The target is WD repeat-containing protein 55 (WDR55) from Arabidopsis thaliana: MEIDLGANAFGIDFHPSTNLVAAGLIDGHLHLYRYDSDSSLVRERKVRAHKESCRAVRFIDDGQRIVTASADCSILATDVETGAQVAHLENAHEDAVNTLINVTETTIASGDDKGCVKIWDTRQRSCSHEFNAHEDYISGMTFASDSMKLVVTSGDGTLSVCNLRTSKVQSQSEFSEDELLSVVIMKNGRKVICGTQNGTLLLYSWGFFKDCSDRFVDLAPNSVDALLKLDEDRLITGCDNGIISLVGILPNRIIQPIGSHDYPIEDLALSHDKKFLGSTAHDSMLKLWNLEEILEGSNVNSGNASGAAEDSDSDNDGMDLDNDPSKSSKGSKRKTKSKANTLNATNNFFADL

The starting binder is a nanobody, numbered sequentially along its chain: DVQLVESGGGLVQPGGSLRLSCAASGFTFSRYYVGWFRQAPGKEREFIGAISRSGGSTYYAVSEKGRFTISRDNSKNTLYLQMNSLRPEDTAVYYCAAQKRYFSGYTYEYDYWGQGTLVTVSS

All structures and binding outcomes here are computed predictions, not experimental measurements.

Problem 1. Is a gain, a loss or no change predicted from Arg53Trp, Ser57Arg and Ser104Met in the binder?

Solution. A loss, so the starting design remains the baseline, the best design so far. Neither version settles into a reliable pose, so contacts cannot explain the effect of these CDR2 and CDR3 replacements.

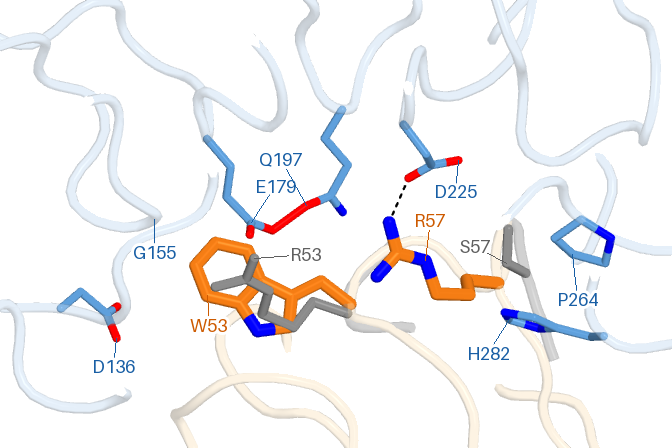
Arg53Trp and Ser57Arg near target Glu179, Gln197 and Asp225, with the old binder laid onto the new pose (old side chains gray, new orange, target blue). These views use one predicted model apiece and draw its polar contacts as dashes; some don't hold up in repeat predictions, and the text doesn't count them.

Problem 2. Would Glu109Tyr be considered an affinity-maturing change?

Solution. Yes, predicted affinity improves, and this becomes the baseline. The binder now adopts a credible pose, with Tyr109 in CDR3 resting against target Ile26. An aromatic ring plausibly suits that hydrophobic side chain better than a carboxylate does, although the uncertain starting pose prevents a direct comparison.

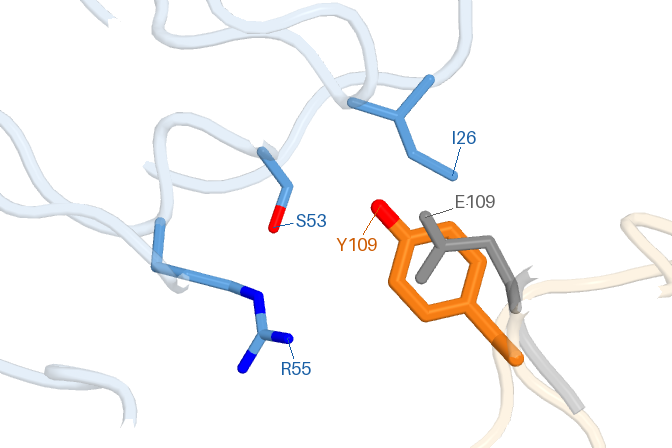
Glu109Tyr beside target Ile26, Ser53 and Arg55.

Problem 3. Would Arg53Tyr, Ser57Arg and Tyr109Glu help or hurt the interaction with the target?

Solution. They are predicted to hurt it badly, and the baseline stays. Beforehand, binder Arg53 lies against target Gln197, binder Ser57 hydrogen-bonds to target Asn222, and binder Tyr109 covers target Ile26. Afterwards, the binder cannot be placed reliably. Arginine may fit poorly in the small serine's site, but this trial cannot apportion blame.

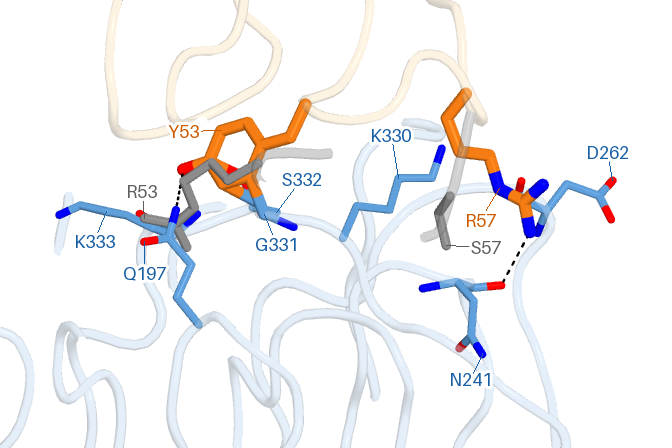
Arg53Tyr and Ser57Arg with target Gln197, Asn241 and Asp262.

Problem 4. Will the target be bound less tightly after Lys100Arg?

Solution. No, predicted binding is about equally tight, so the baseline keeps lysine. In CDR3, Lys100 forms a salt bridge with target Asp136. Arginine retains it, adds a bridge to target Glu179 and leans on target Tyr137. However, the pose shifts and binder Tyr33, Ser54 and Tyr59 lose hydrogen bonds, which may cancel the benefit.

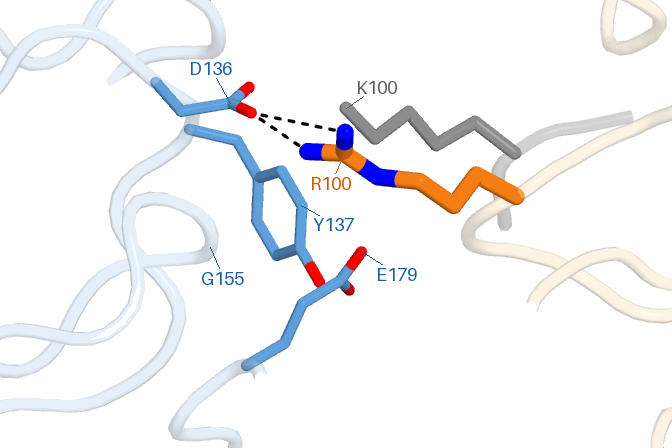
Lys100Arg among target Asp136, Tyr137 and Glu179.

Problem 5. How do Arg53Tyr, Tyr102Phe and Tyr109Glu alter the way the binder recognises the target?

Solution. Predicted recognition is essentially unchanged, and the baseline stands. In a shifted pose, binder Tyr53 adds a hydrogen bond to target Gln197, while binder Phe102 preserves the tyrosine's contacts with target Tyr263, Pro264 and His282. Binder Glu109 trades packing against target Ile26 for a salt bridge to target Arg55. Trial 3 differs only in having Ser57Arg instead of Tyr102Phe, suggesting that Arg57 is harmful, that Phe102 compensates, or both.

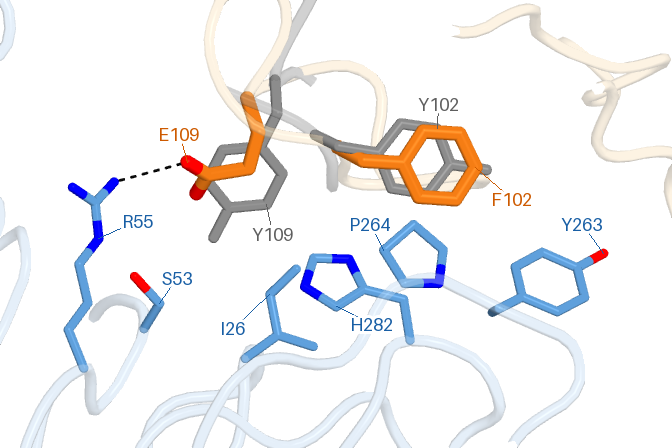
Tyr102Phe and Tyr109Glu with target Ile26, Arg55, Tyr263 and His282.

Problem 6. Gain, loss or no change from Arg31Ser, Gly56Asn and Tyr106Leu?

Solution. No real change is predicted, and none is kept. In CDR1, Ser31 gives up the arginine's contact with target Glu179. In CDR2, Asn56 only grazes target Asp178, Gln197 and Asn198, where glycine has no lasting contact. In CDR3, Leu106 meets target Ile26 as tyrosine does. The pose shifts and binder Tyr33 takes up target Glu179, perhaps offsetting the losses.

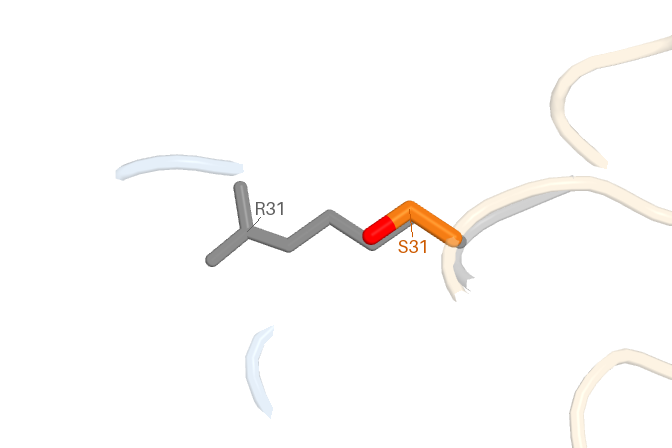
Arg31Ser, with the old binder laid onto the new pose and no target residue close enough to draw.

Problem 7. Would Tyr33Arg, Arg53Trp and Tyr109Glu together count as affinity-maturing?

Solution. No, they sharply erode predicted affinity, and the baseline holds. In the baseline, CDR1 residue Tyr33 hydrogen-bonds to target Ser223 and Asp240, while binder Arg53 and Tyr109 touch target Gln197 and Ile26, respectively. The variant has no dependable pose. Disturbing all three loops may remove too much support, but no single replacement is isolated.

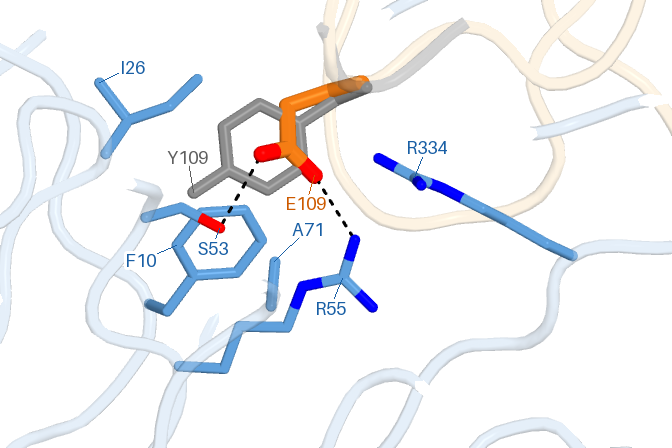
Tyr109Glu near target Phe10, Ile26 and Arg55, with the old binder laid onto the new pose.

Problem 8. Would Gly35Ser, Ser54Thr and Lys100Arg help or hurt the interaction?

Solution. They are predicted to help greatly, and all three enter the baseline. Binder Arg100 again adds target Glu179 and Tyr137 to the lysine's partner, Asp136. In CDR2, Thr54 keeps the serine's hydrogen bond to the backbone of target Pro221, and CDR1 position 35 makes no persistent target contact either way. Elsewhere, binder Arg31 gains a salt bridge to target Asp136.

Because Lys100Arg alone is neutral, the gain appears to need at least one of its companions. Replacing a flexible glycine or adding a branched threonine could steady the loops, though the contacts do not establish this.

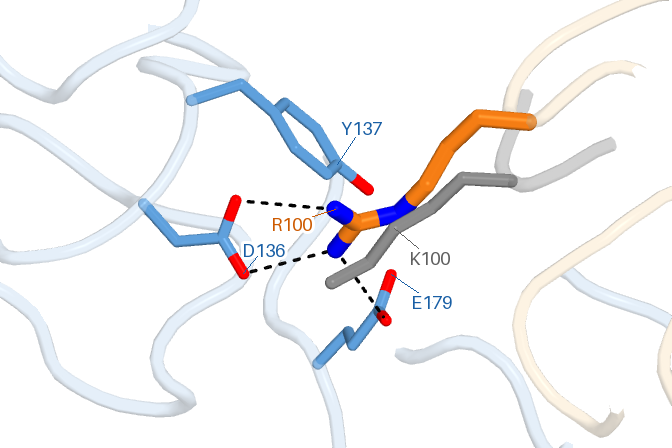
Lys100Arg beside target Asp136, Tyr137 and Glu179.

Problem 9. Will the target be bound less tightly after Tyr33Trp?

Solution. Yes, predicted binding is far weaker, so Tyr33 stays. The binder's tyrosine hydrogen-bonds to target Asp240 and nestles against target Pro264 and His282. Tryptophan still touches Asp240 and Pro264 but loses the hydrogen bond and the His282 contact. Binder Tyr60 also loses its backbone hydrogen bond to target Tyr263. The site seems to favor tyrosine's size and hydroxyl over a larger ring.

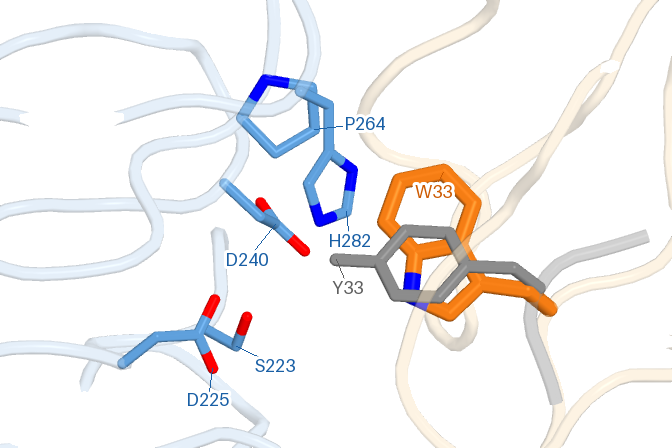
Tyr33Trp among target Asp240, Pro264 and His282.

Problem 10. How does Ser104Ile alter the way the binder recognises the target?

Solution. Predicted recognition improves slightly, and Ile104 joins the baseline. Serine at this CDR3 position only brushes target Asn8 and Ile26. In a shifted pose, isoleucine sits against target Tyr263 and His282, and its backbone hydrogen-bonds to that histidine. Covering these rings with a hydrophobic side chain probably helps, while salt bridges lost by binder Arg31 and Arg53 may limit the gain.

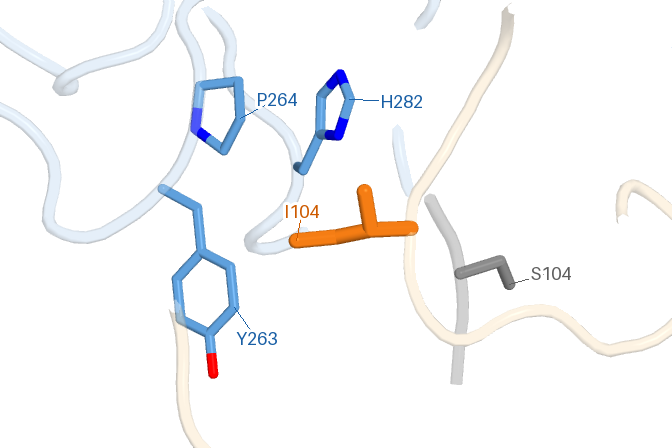
Ser104Ile near target Tyr263, Pro264 and His282, with the old binder laid onto the new pose.

Problem 11. Gain, loss or no change from Arg53Gln and Ser57Gln?

Solution. A predicted loss, and neither is kept. Binder Gln53 still touches target Gln197 but lacks the arginine's hydrogen bond to target Ser223 and salt bridge to target Asp240. As the pose shifts, binder Gln57 hydrogen-bonds to target Asn347 instead of Asn222. Losing the charge at 53, lengthening the side chain at 57, or both could be responsible.

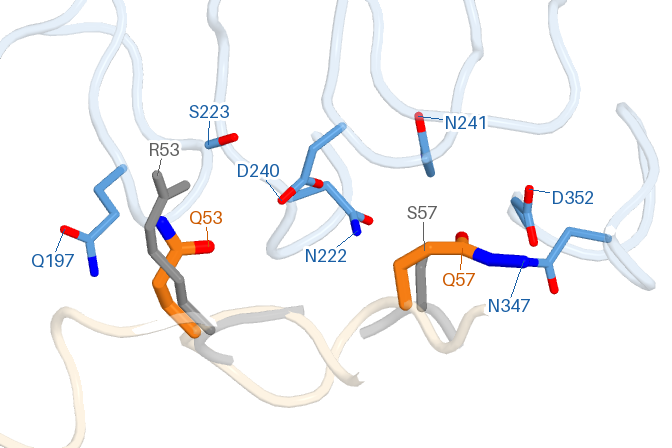
Arg53Gln and Ser57Gln with target Gln197, Asn222, Asp240 and Asn347.

Problem 12. Would Thr107Pro with Tyr109Glu be considered affinity-maturing?

Solution. No, the pair erodes predicted affinity, leaving the baseline in place. CDR3 position 107 has no stable target contact before or after, and binder Glu109 lies against target Ile26 as tyrosine does. The contacts therefore explain little. A charge beside a hydrophobic residue may be costly, or proline may constrain the loop unfavorably.

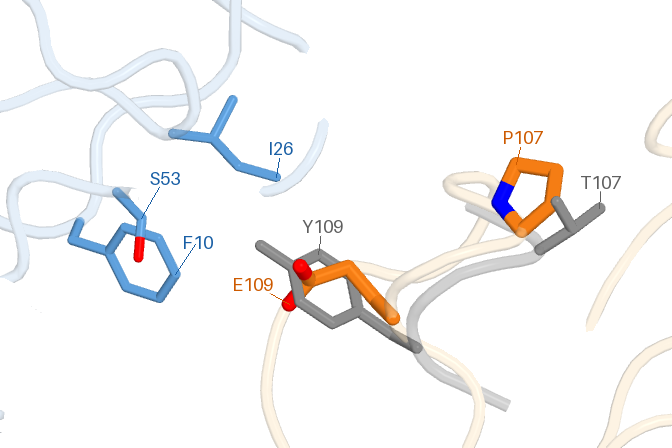
Thr107Pro and Tyr109Glu with target Phe10, Ile26 and Ser53.

Problem 13. Would Gly105Ser, Thr107Pro and Tyr109Glu help or hurt the interaction?

Solution. They are predicted to hurt it severely, and all are dropped. Binder Ser105 skims target Tyr263 and His282, where glycine has no regular contact, and binder Pro107 remains unengaged. The pose shifts, binder Glu109 scarcely reaches target Ile26, and binder Ile104 loses its backbone hydrogen bond to target His282. Only Gly105Ser distinguishes this from trial 12, so in this background glycine's flexibility or small size seems to help seat CDR3.

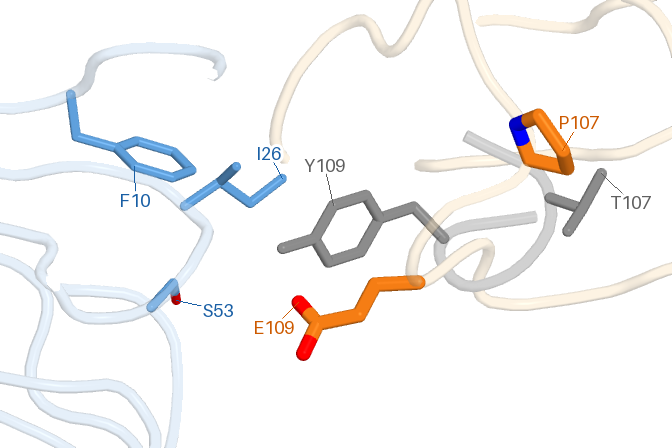
Thr107Pro and Tyr109Glu near target Phe10, Ile26 and Ser53.

Problem 14. Will the target be bound less tightly after Arg100Ser?

Solution. Yes, weaker binding is predicted, and the baseline keeps Arg100. The arginine's salt bridges to target Asp136 and Glu179 disappear, along with its contact with target Tyr137. In a shifted pose, serine instead hydrogen-bonds to the backbone of target Ser338. That is probably a poor substitute for a long, positive side chain reaching an acidic patch.

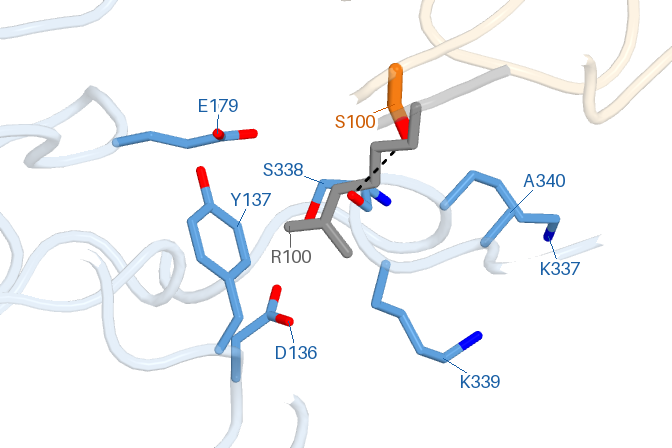
Arg100Ser with target Asp136, Tyr137, Glu179 and Ser338.

Problem 15. How do Ser30Lys, Thr107Pro and Tyr109Glu alter the way the binder recognises the target?

Solution. Predicted recognition worsens, and the baseline is retained. In CDR1, Lys30 makes only glancing contact with target Gln197, as serine does. Although the pose shifts, binder Glu109 still meets target Ile26 and binder Pro107 finds no steady partner. The outcome resembles trial 12, suggesting that lysine does little to rescue the other two replacements.

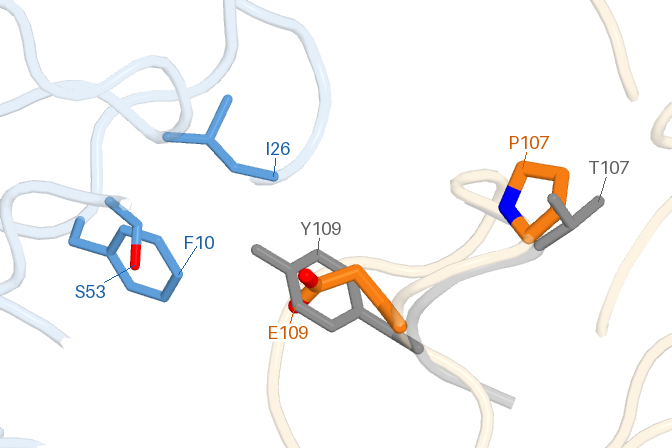
Thr107Pro and Tyr109Glu alongside target Phe10, Ile26 and Ser53.

The best design overall comes from trial 10. It carries Gly35Ser, Ser54Thr, Lys100Arg, Ser104Ile and Glu109Tyr, has a confidently modelled interface, and is predicted to bind far better than the start.

Its sequence is: DVQLVESGGGLVQPGGSLRLSCAASGFTFSRYYVSWFRQAPGKEREFIGAISRTGGSTYYAVSEKGRFTISRDNSKNTLYLQMNSLRPEDTAVYYCAAQRRYFIGYTYYYDYWGQGTLVTVSS

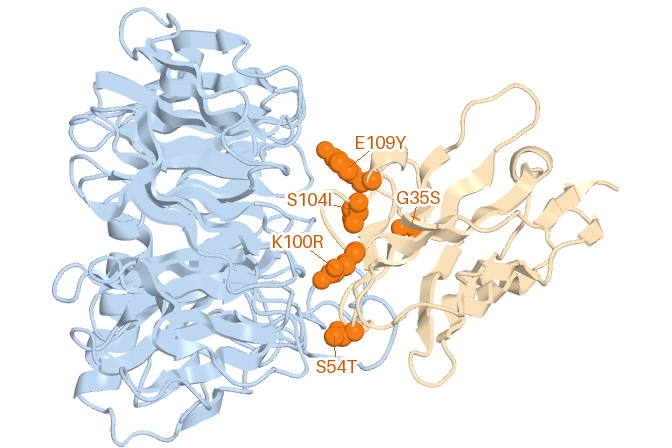
The final complex, with the target pale blue, the binder pale orange and side chains that differ from the start as orange spheres.

The predictions favor a binder that meets this target's acidic residues with long, positive side chains. Binder Arg100 pairs with target Asp136 and Glu179, binder Arg101 with target Asp113, and binder Arg53 with target Asp240. They also favor well-placed hydrogen bonds: binder Tyr33 and Tyr59 to target Asp240, and the small side chains of binder Thr54 and Ser57 to target Pro221 and Asn222, respectively. The benefit of binder Ser35, Thr54 and Arg100 over the starting residues appears when they are introduced as a set.

Along the rest of CDR3, aromatic and hydrophobic side chains carry the modelled interface. Binder Tyr102 and Phe103 cover target Phe10, binder Ile104 meets target Tyr263 and His282, and binder Phe103, Tyr106 and Tyr109 gather around target Ile26.

In the binder, the predictions argue against tryptophan at 33 and serine at 100. On the weaker evidence of combined replacements, they also disfavor long side chains at 57 alongside loss of Arg53, and Pro107 paired with Glu109, especially when serine also replaces Gly105.